Q: The target is an AP2 domain-containing protein from Thomasclavelia cocleata: MKMYLIKYKDGIYAGIYINKFGPDCYPSDKSNKHKPKIFETWNDAKKHLVYLKKIIPHEETEDYYNFHIIEWLDVNLERHLQSIGLNPTRHNQFKPYHFEDLKPKMWVWDNKEKDCERIRRKLKPWECEHLYHDRDKRVFMSEWYAIEFEENRFFPIQMAEKELLELYGLKIK

The starting design is an 81-residue minibinder: MAERLKAKIEEARTNQDPEFLREFKRELLDYLRENGAIDYDIRSAEEAFARLLGSPPSARYIIRKSARQLRHAVERLERRQ

Folding the sequences together gives this model.
């Protein structure tokens, strides 16, 4: 899954503060006080960038701040940020996964059944043909059973009920 | 009929009486076979009952997943009708 950051003249955008001249940006740093702002989609990053350009006073913001959106693969982004001492803060709350987002060993929240599942693998087309008479059916195997994929059903595990996270031995940081 | 079986699946999450589970196993497997459930779902239901019968009540994770495994078998059959 791709993630997006806003980069500008002072580094990787973390947030907004107010100084005596009005709103301004501050970058992420290694102190863990200021974590990078991560966006799950390019459009979310773009909307926030437009907002930044709107609220920052006295600019030539395009030339002076040199804002631009950069993208990373989810695994590479977290590893990279940690290697330079940054601890990211999630921007988006609980957007559902698409079928392409599901990977082996991943935990997801099944919002329909109100339960946690650990992904083992996706079914192959011949398995879907055999079990469902539909080669193109989107099905994944959890640790326990086959589950037919539905849009807007499977969410990040952070959405799971705390009691269930504890039952399954999952910690949310 | 399927509604009653789903209610018994929910009961199986907390009622670990072997006599209840063995009787329910016969009832649910008969229902699945009589209504043309695929072999995968019949075997899956057999596995779920083996876990329910073989697990202590404190194994809440195993019991919860096993009950849902039974529910999946029933729901998949309903979709084929």
């Amino acid at each position: 899954m791709k993630m997006y950051l806003i980069k500008y003249k002072d580094g990787i955008y973390a947030g907004i503060y107010i100084n005596k001249f009005g709103p301004d940006c501050y970058p992420s740093d290694k102190s863990n006080k200021h974590k990078p702002k991560i966006f799950e989609t390019w459009n979310d990053a773009k909307k926030h960038l437009v907002y930044l350009k709107k609220i920052i006073p006295h600019e030539e913001t395009e030339d002076y701040y040199n804002f631009h959106i950069i993208e990373w693969l989810d695994v590479n982004l977290e590893r990279h940020l940690q290697s330079i001492g940054l601890n990211p803060t999630r921007h988006n709350q609980f957007k559902p996964y698409h079928f392409e987002d599901l990977k082996p060993k991943m935990w997801v929240w099944d919002n329909k059944e109100k339960d946690c599942e650990r992904i083992r693998r996706k079914l192959k087309p011949w398995e879907c043909e055999h079990l469902y008479h539909d080669r193109d059916k989107r099905v994944f195997m959890s640790e326990w059973y086959a589950i037919e994929f539905e849009e807007n059903r499977f969410f990040p595990i952070q959405m799971a009920e705390k009691e269930l996270l504890e039952l399954y031995g999952l910690k949310i940081k | 009929m399927a509604e009653r079986l789903k209610a018994k699946i929910e009961e199986a999450r907390t009622n670990q009486d072997p006599e209840f589970l063995r009787e329910f196993k016969r009832e649910l497997l008969d229902y699945l076979r009589e209504n043309g459930a695929i072999d995968y779902d019949i075997r899956s239901a057999e596995e779920a009952f083996a876990r329910l019968l073989g697990s202590p009540p404190s194994a809440r994770y195993i019991i919860r997943k096993s009950a849902r495994q039974l529910r999946h078998a029933v729901e998949r059959l309903e979709r084929r009708q």

How does it sit?

A: Mainly on its fourth helix, where Arg64, Lys65 and Arg68 meet an acidic patch around the target's Asp115, beside Trp144, Tyr145 and Tyr168. The helix's far end reaches the target's Leu131, Tyr132 and Glu148. All structures and binding outcomes here are computed, not measured.

Q: Taking that as the reference, does mutating glutamine 69 to asparagine and arginine 79 to tyrosine improve affinity? These fourth-helix residues respectively touch the target's Tyr145 and pair with its Glu148.

A: No, predicted affinity drops. The variant has no reliable pose, so losing the salt bridge is only a possible cause.

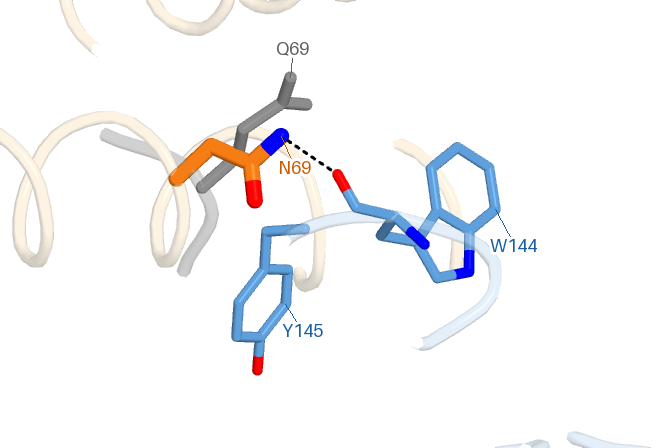
Glutamine 69 to asparagine, with the old side chain gray, the new one orange, and the target's Trp144 and Tyr145 blue. Here and below, any dashes link polar atoms that lie close in one sampled model; only those that persist from model to model count as bonds in the text.

Q: Assess whether arginine 60 to histidine with lysine 65 to arginine damages binding. On that helix, Arg60 grazes the target's Leu167, while Lys65 pairs with its Asp115 and Glu117, hydrogen-bonds to its Cys116 backbone and lies against Trp144 and Tyr168.

A: It does; predicted binding suffers. No dependable pose emerges to explain why.

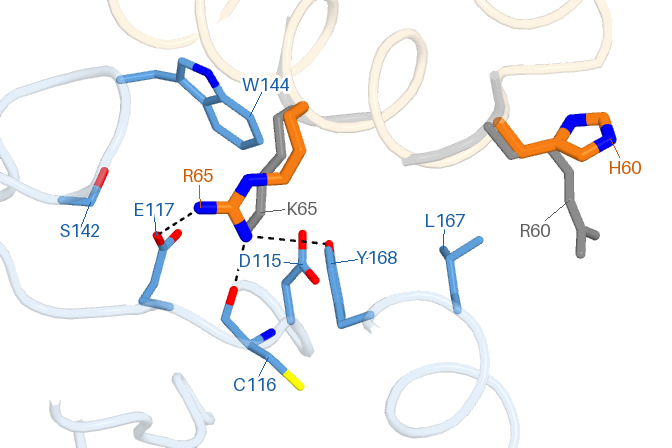
Arginine 60 to histidine and lysine 65 to arginine, with the target's Asp115, Glu117 and Leu167.

Q: Would tyrosine 40 to phenylalanine and arginine 80 to tyrosine hurt how it sticks? Tyr40, in the third helix, touches the target's Leu131; Arg80, in the fourth, hydrogen-bonds to that leucine's backbone.

A: No, they're predicted to help, and both join the reference. Phe40 adds contact with the target's Met141. Tyr80 rests against the target's Tyr132 and hydrogen-bonds to Glu148 and, through its own backbone, His133. Better packing at either site could be responsible.

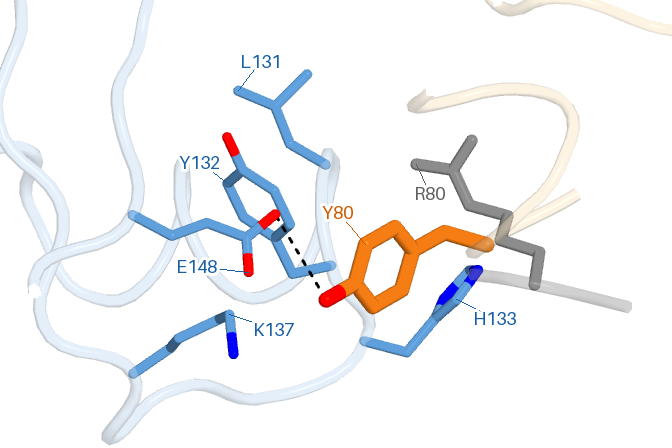
Arginine 80 to tyrosine, with the target's Tyr132, His133 and Glu148.

Q: Tell me whether tyrosine 61 to arginine with lysine 65 to tyrosine improves affinity. Tyr61, a turn from Lys65, hydrogen-bonds to the target's Glu143 and touches Trp144, Leu167 and Tyr168.

A: No, predicted affinity drops sharply. Placement is uncertain, but giving up both an aromatic contact and the lysine's charge is plausibly costly.

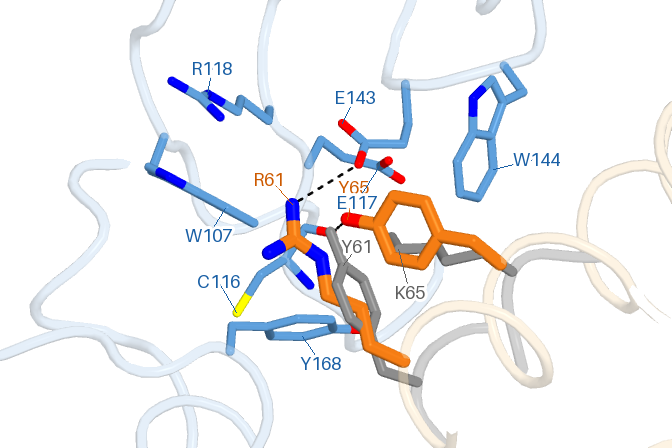
Tyrosine 61 to arginine and lysine 65 to tyrosine, with the target's Glu117, Trp144 and Tyr168.

Q: Assess whether lysine 65 to tryptophan alone, at the acidic patch, damages binding.

A: It does; modelled binding suffers badly. The ring touches the target's Trp107, Glu143, Trp144 and Tyr168, but the lysine's salt bridges and backbone hydrogen bond vanish. Extra packing apparently cannot replace them.

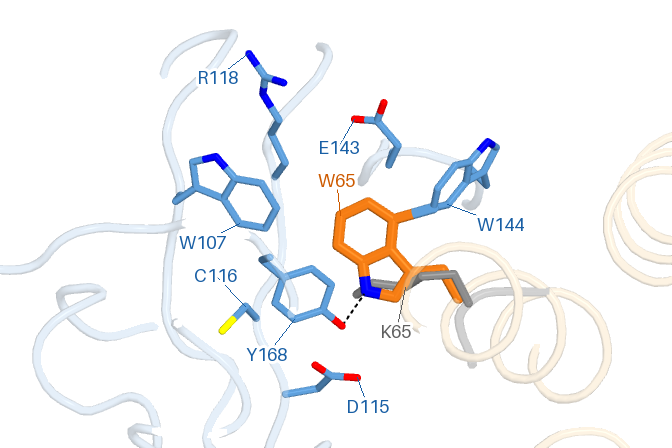
Lysine 65 to tryptophan, with the target's Trp107, Asp115 and Trp144.

Q: Would arginine 51 to glutamine, in the third helix, and lysine 65 to arginine hurt? Both original residues touch the target's Trp144.

A: Yes, they're predicted to hurt greatly, leaving no trustworthy pose. Positive charge at 65 may not suffice, though either mutation could contribute.

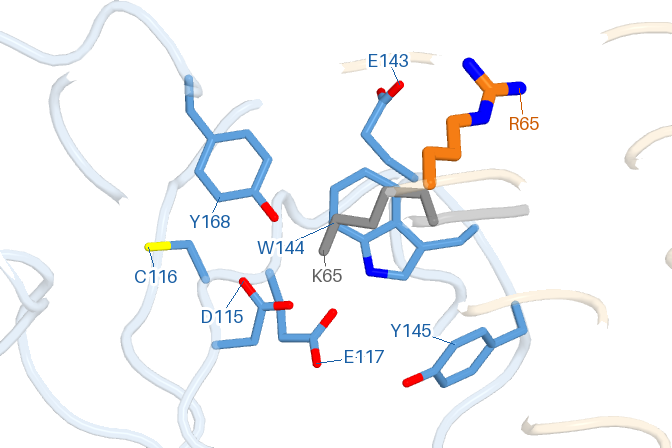
Lysine 65 to arginine, with the target's Asp115, Glu117 and Trp144.

Q: Does glutamine 69 to alanine improve affinity? Gln69 leans on the target's Tyr145.

A: No, computed affinity drops. Alanine only skims the target's Trp144 and Tyr145, suggesting it is too short to pack there.

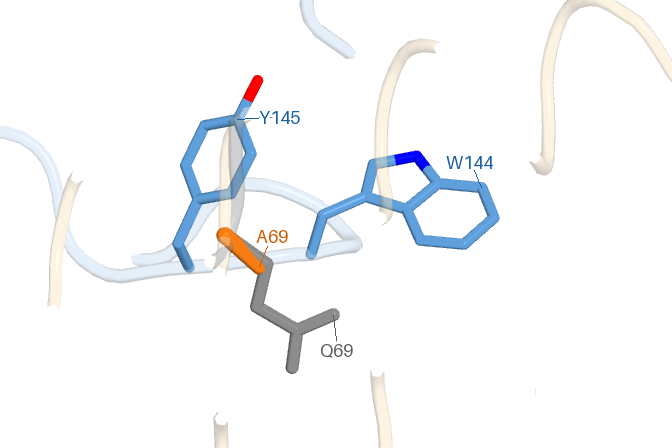
Glutamine 69 to alanine, with the target's Trp144 and Tyr145.

Q: Assess whether lysine 65 to leucine with tyrosine 80 to tryptophan damages binding. The originals engage the target's acidic patch and Glu148, respectively.

A: It does; predicted binding suffers heavily. The pose is unresolved, but leucine lacks the charge and tryptophan the hydroxyl that probably suit those acids.

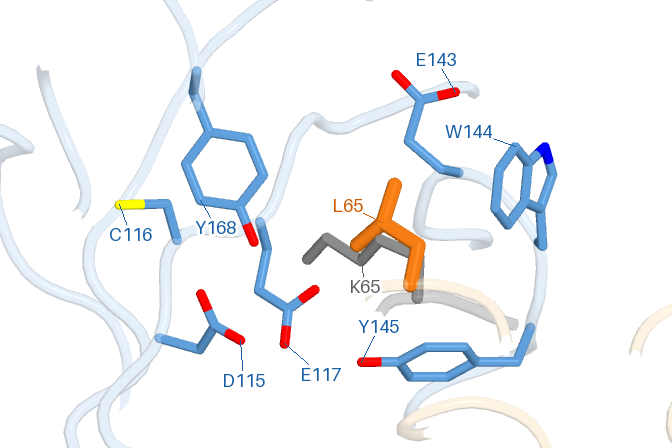
Lysine 65 to leucine, with the target's Asp115, Cys116 and Glu117.

Q: Would isoleucine 38 to proline and isoleucine 62 to threonine hurt? Ile38, in a loop, touches the target's Leu131; Ile62, in the fourth helix, touches its Trp144.

A: No, they're expected to help, and the reference takes both. Those contacts persist, Pro38 also reaches the target's His130, and binder Gln69 gains a hydrogen bond to the Trp144 backbone. Proline may steady the loop, but neither mutation can be credited alone.

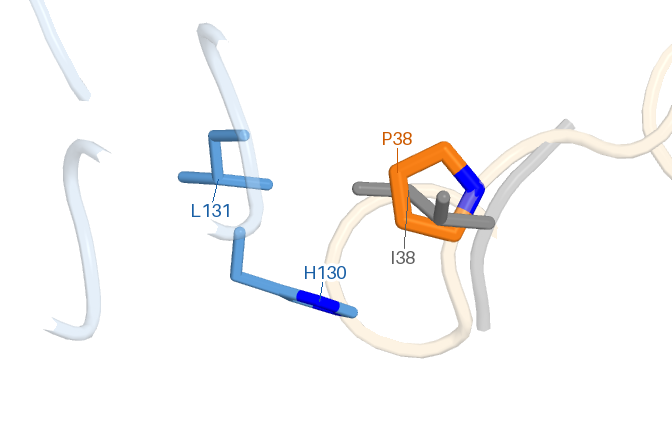
Isoleucine 38 to proline, with the target's His130 and Leu131.

Q: Tell me whether lysine 65 to arginine with arginine 71 to leucine improves affinity. Lys65 now also hydrogen-bonds to the target's Tyr145; Arg71, further along the helix, has no lasting contact.

A: No, predicted affinity falls steeply. Leu71 finds no steady partner, while Arg65 keeps the target's Glu117 and Cys116 but loses Asp115 and Tyr145. Arginine's broad, flat tip probably fits this site poorly.

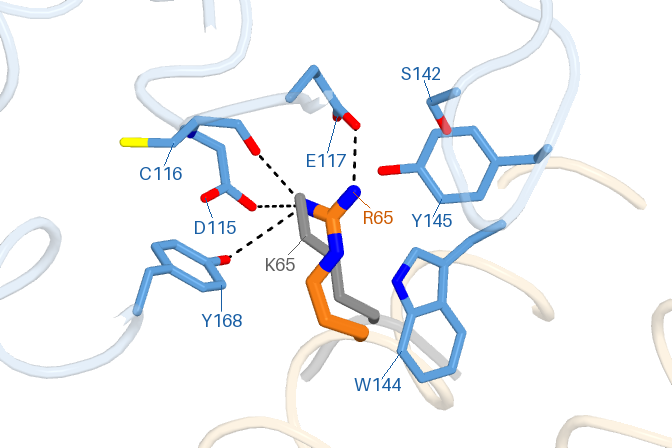
Lysine 65 to arginine, with the target's Asp115, Glu117 and Tyr145.

Q: Assess whether arginine 68 to lysine damages binding. Arg68 pairs with the target's Asp110, Asp115 and Glu117, touches Glu113 and Tyr145, and lies near Arg153.

A: It doesn't; predicted binding improves, making this the reference. Lys68 pairs with the target's Glu113 and Asp115 and still touches Tyr145. It no longer crowds Arg153, so reduced repulsion may explain the gain.

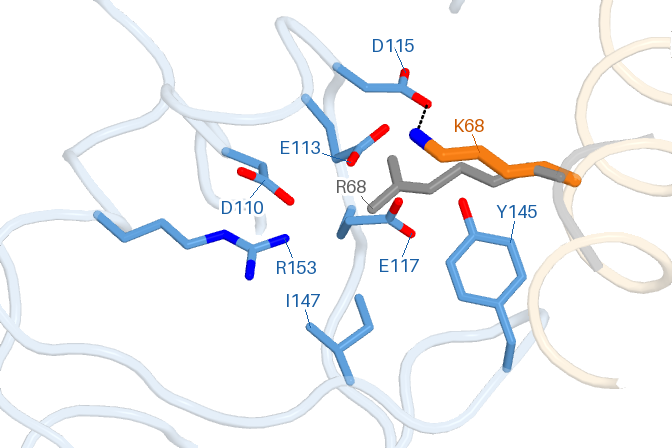
Arginine 68 to lysine, with the target's Glu113, Asp115 and Arg153.

Q: Would lysine 65 to threonine and tyrosine 80 to leucine hurt? Lys65 holds the acidic patch, and Tyr80 meets the target's Tyr132, His133 and Glu148.

A: Yes, they're predicted to hurt severely. Without a credible pose, lost salt bridges and ring packing remain likely explanations only.

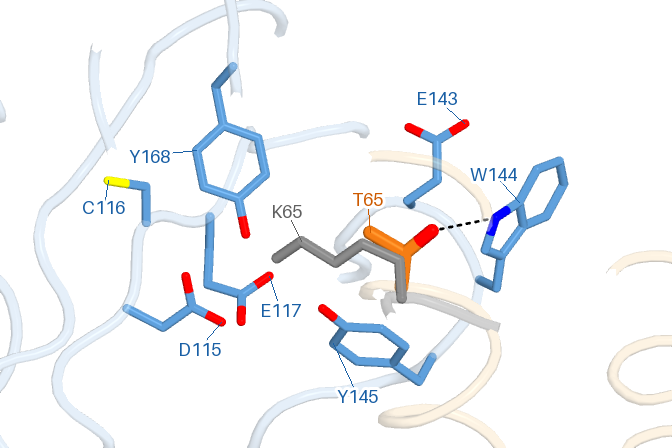
Lysine 65 to threonine, with the target's Asp115, Glu117 and Tyr145.

Q: Does arginine 79 to glutamine with tyrosine 80 to histidine improve affinity? Both originals bond to the target's Glu148.

A: No, modelled affinity plunges. Gln79 scarcely reaches that glutamate, and His80 touches only the target's His133. Releasing Glu148 and Tyr132 probably loosens this end of the helix.

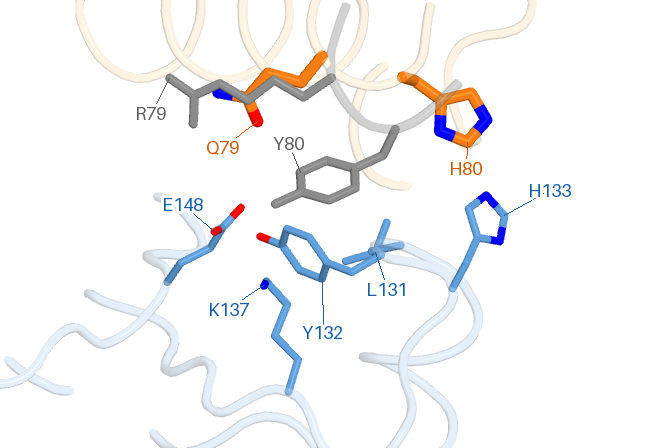
Arginine 79 to glutamine and tyrosine 80 to histidine, with the target's Tyr132, His133 and Glu148.

Q: Assess whether tyrosine 61 to tryptophan with lysine 65 to glutamate damages binding. Both originals lie against the target's Trp144 and Tyr168.

A: It does; predicted binding suffers greatly. Both replacements keep that packing, but Glu65 puts negative charge beside the target's Asp115 and Glu117, likely turning attraction into repulsion.

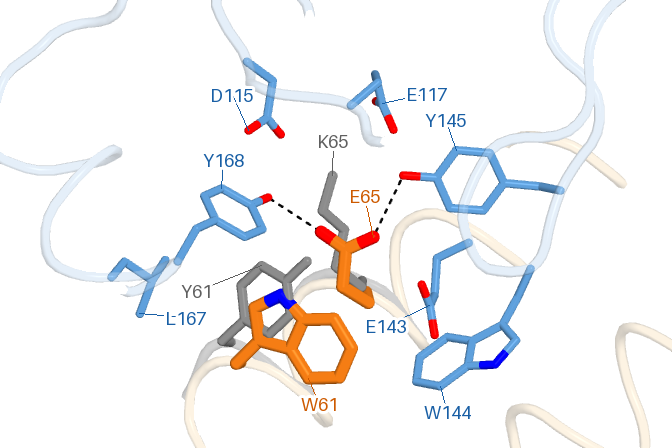
Tyrosine 61 to tryptophan and lysine 65 to glutamate, with the target's Asp115, Glu117 and Trp144.

Q: Would arginine 64 to lysine and lysine 68 to asparagine hurt? Both originals pair with the target's Asp115, and Arg64 also hydrogen-bonds to its Tyr168.

A: Yes, they're predicted to hurt. Lys64 keeps Asp115 but loses Tyr168, while Asn68 trades salt bridges for a hydrogen bond to the target's Tyr145. Either loss could matter.

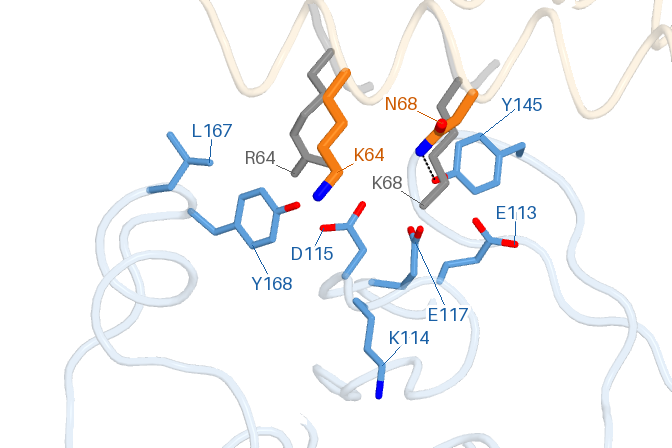
Arginine 64 to lysine and lysine 68 to asparagine, with the target's Asp115, Tyr145 and Tyr168.

Q: Which design comes out best?

A: The one carrying Pro38, Phe40, Thr62, Lys68 and Tyr80, predicted to bind far better than the start: MAERLKAKIEEARTNQDPEFLREFKRELLDYLRENGAPDFDIRSAEEAFARLLGSPPSARYTIRKSAKQLRHAVERLERYQ

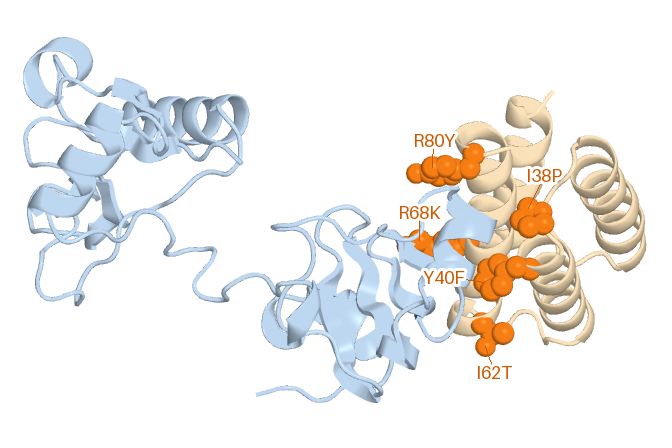
The final complex, with the target pale blue, the binder pale orange and the mutated side chains as orange spheres.

Q: What does this target want from a binder?

A: The predictions favor lysine at binder position 65, its charge meeting the target's Asp115 and Glu117 and its chain lying among aromatic rings. Every variant replacing it fares worse, even with arginine, though only tryptophan is tested alone. They also prefer lysine to arginine at 68, near the target's Arg153, and glutamine to alanine at 69.

Paired mutations give less certain support to the binder's Tyr61 and Arg64 by the target's Tyr168, Thr62 by its Trp144, nonpolar Pro38 and Phe40 around its Leu131, and Arg79 and Tyr80 at its Glu148. The predictions argue against placing negative charge at the acidic patch, trading its salt bridges for bulk, or stripping contacts from the helix's far end.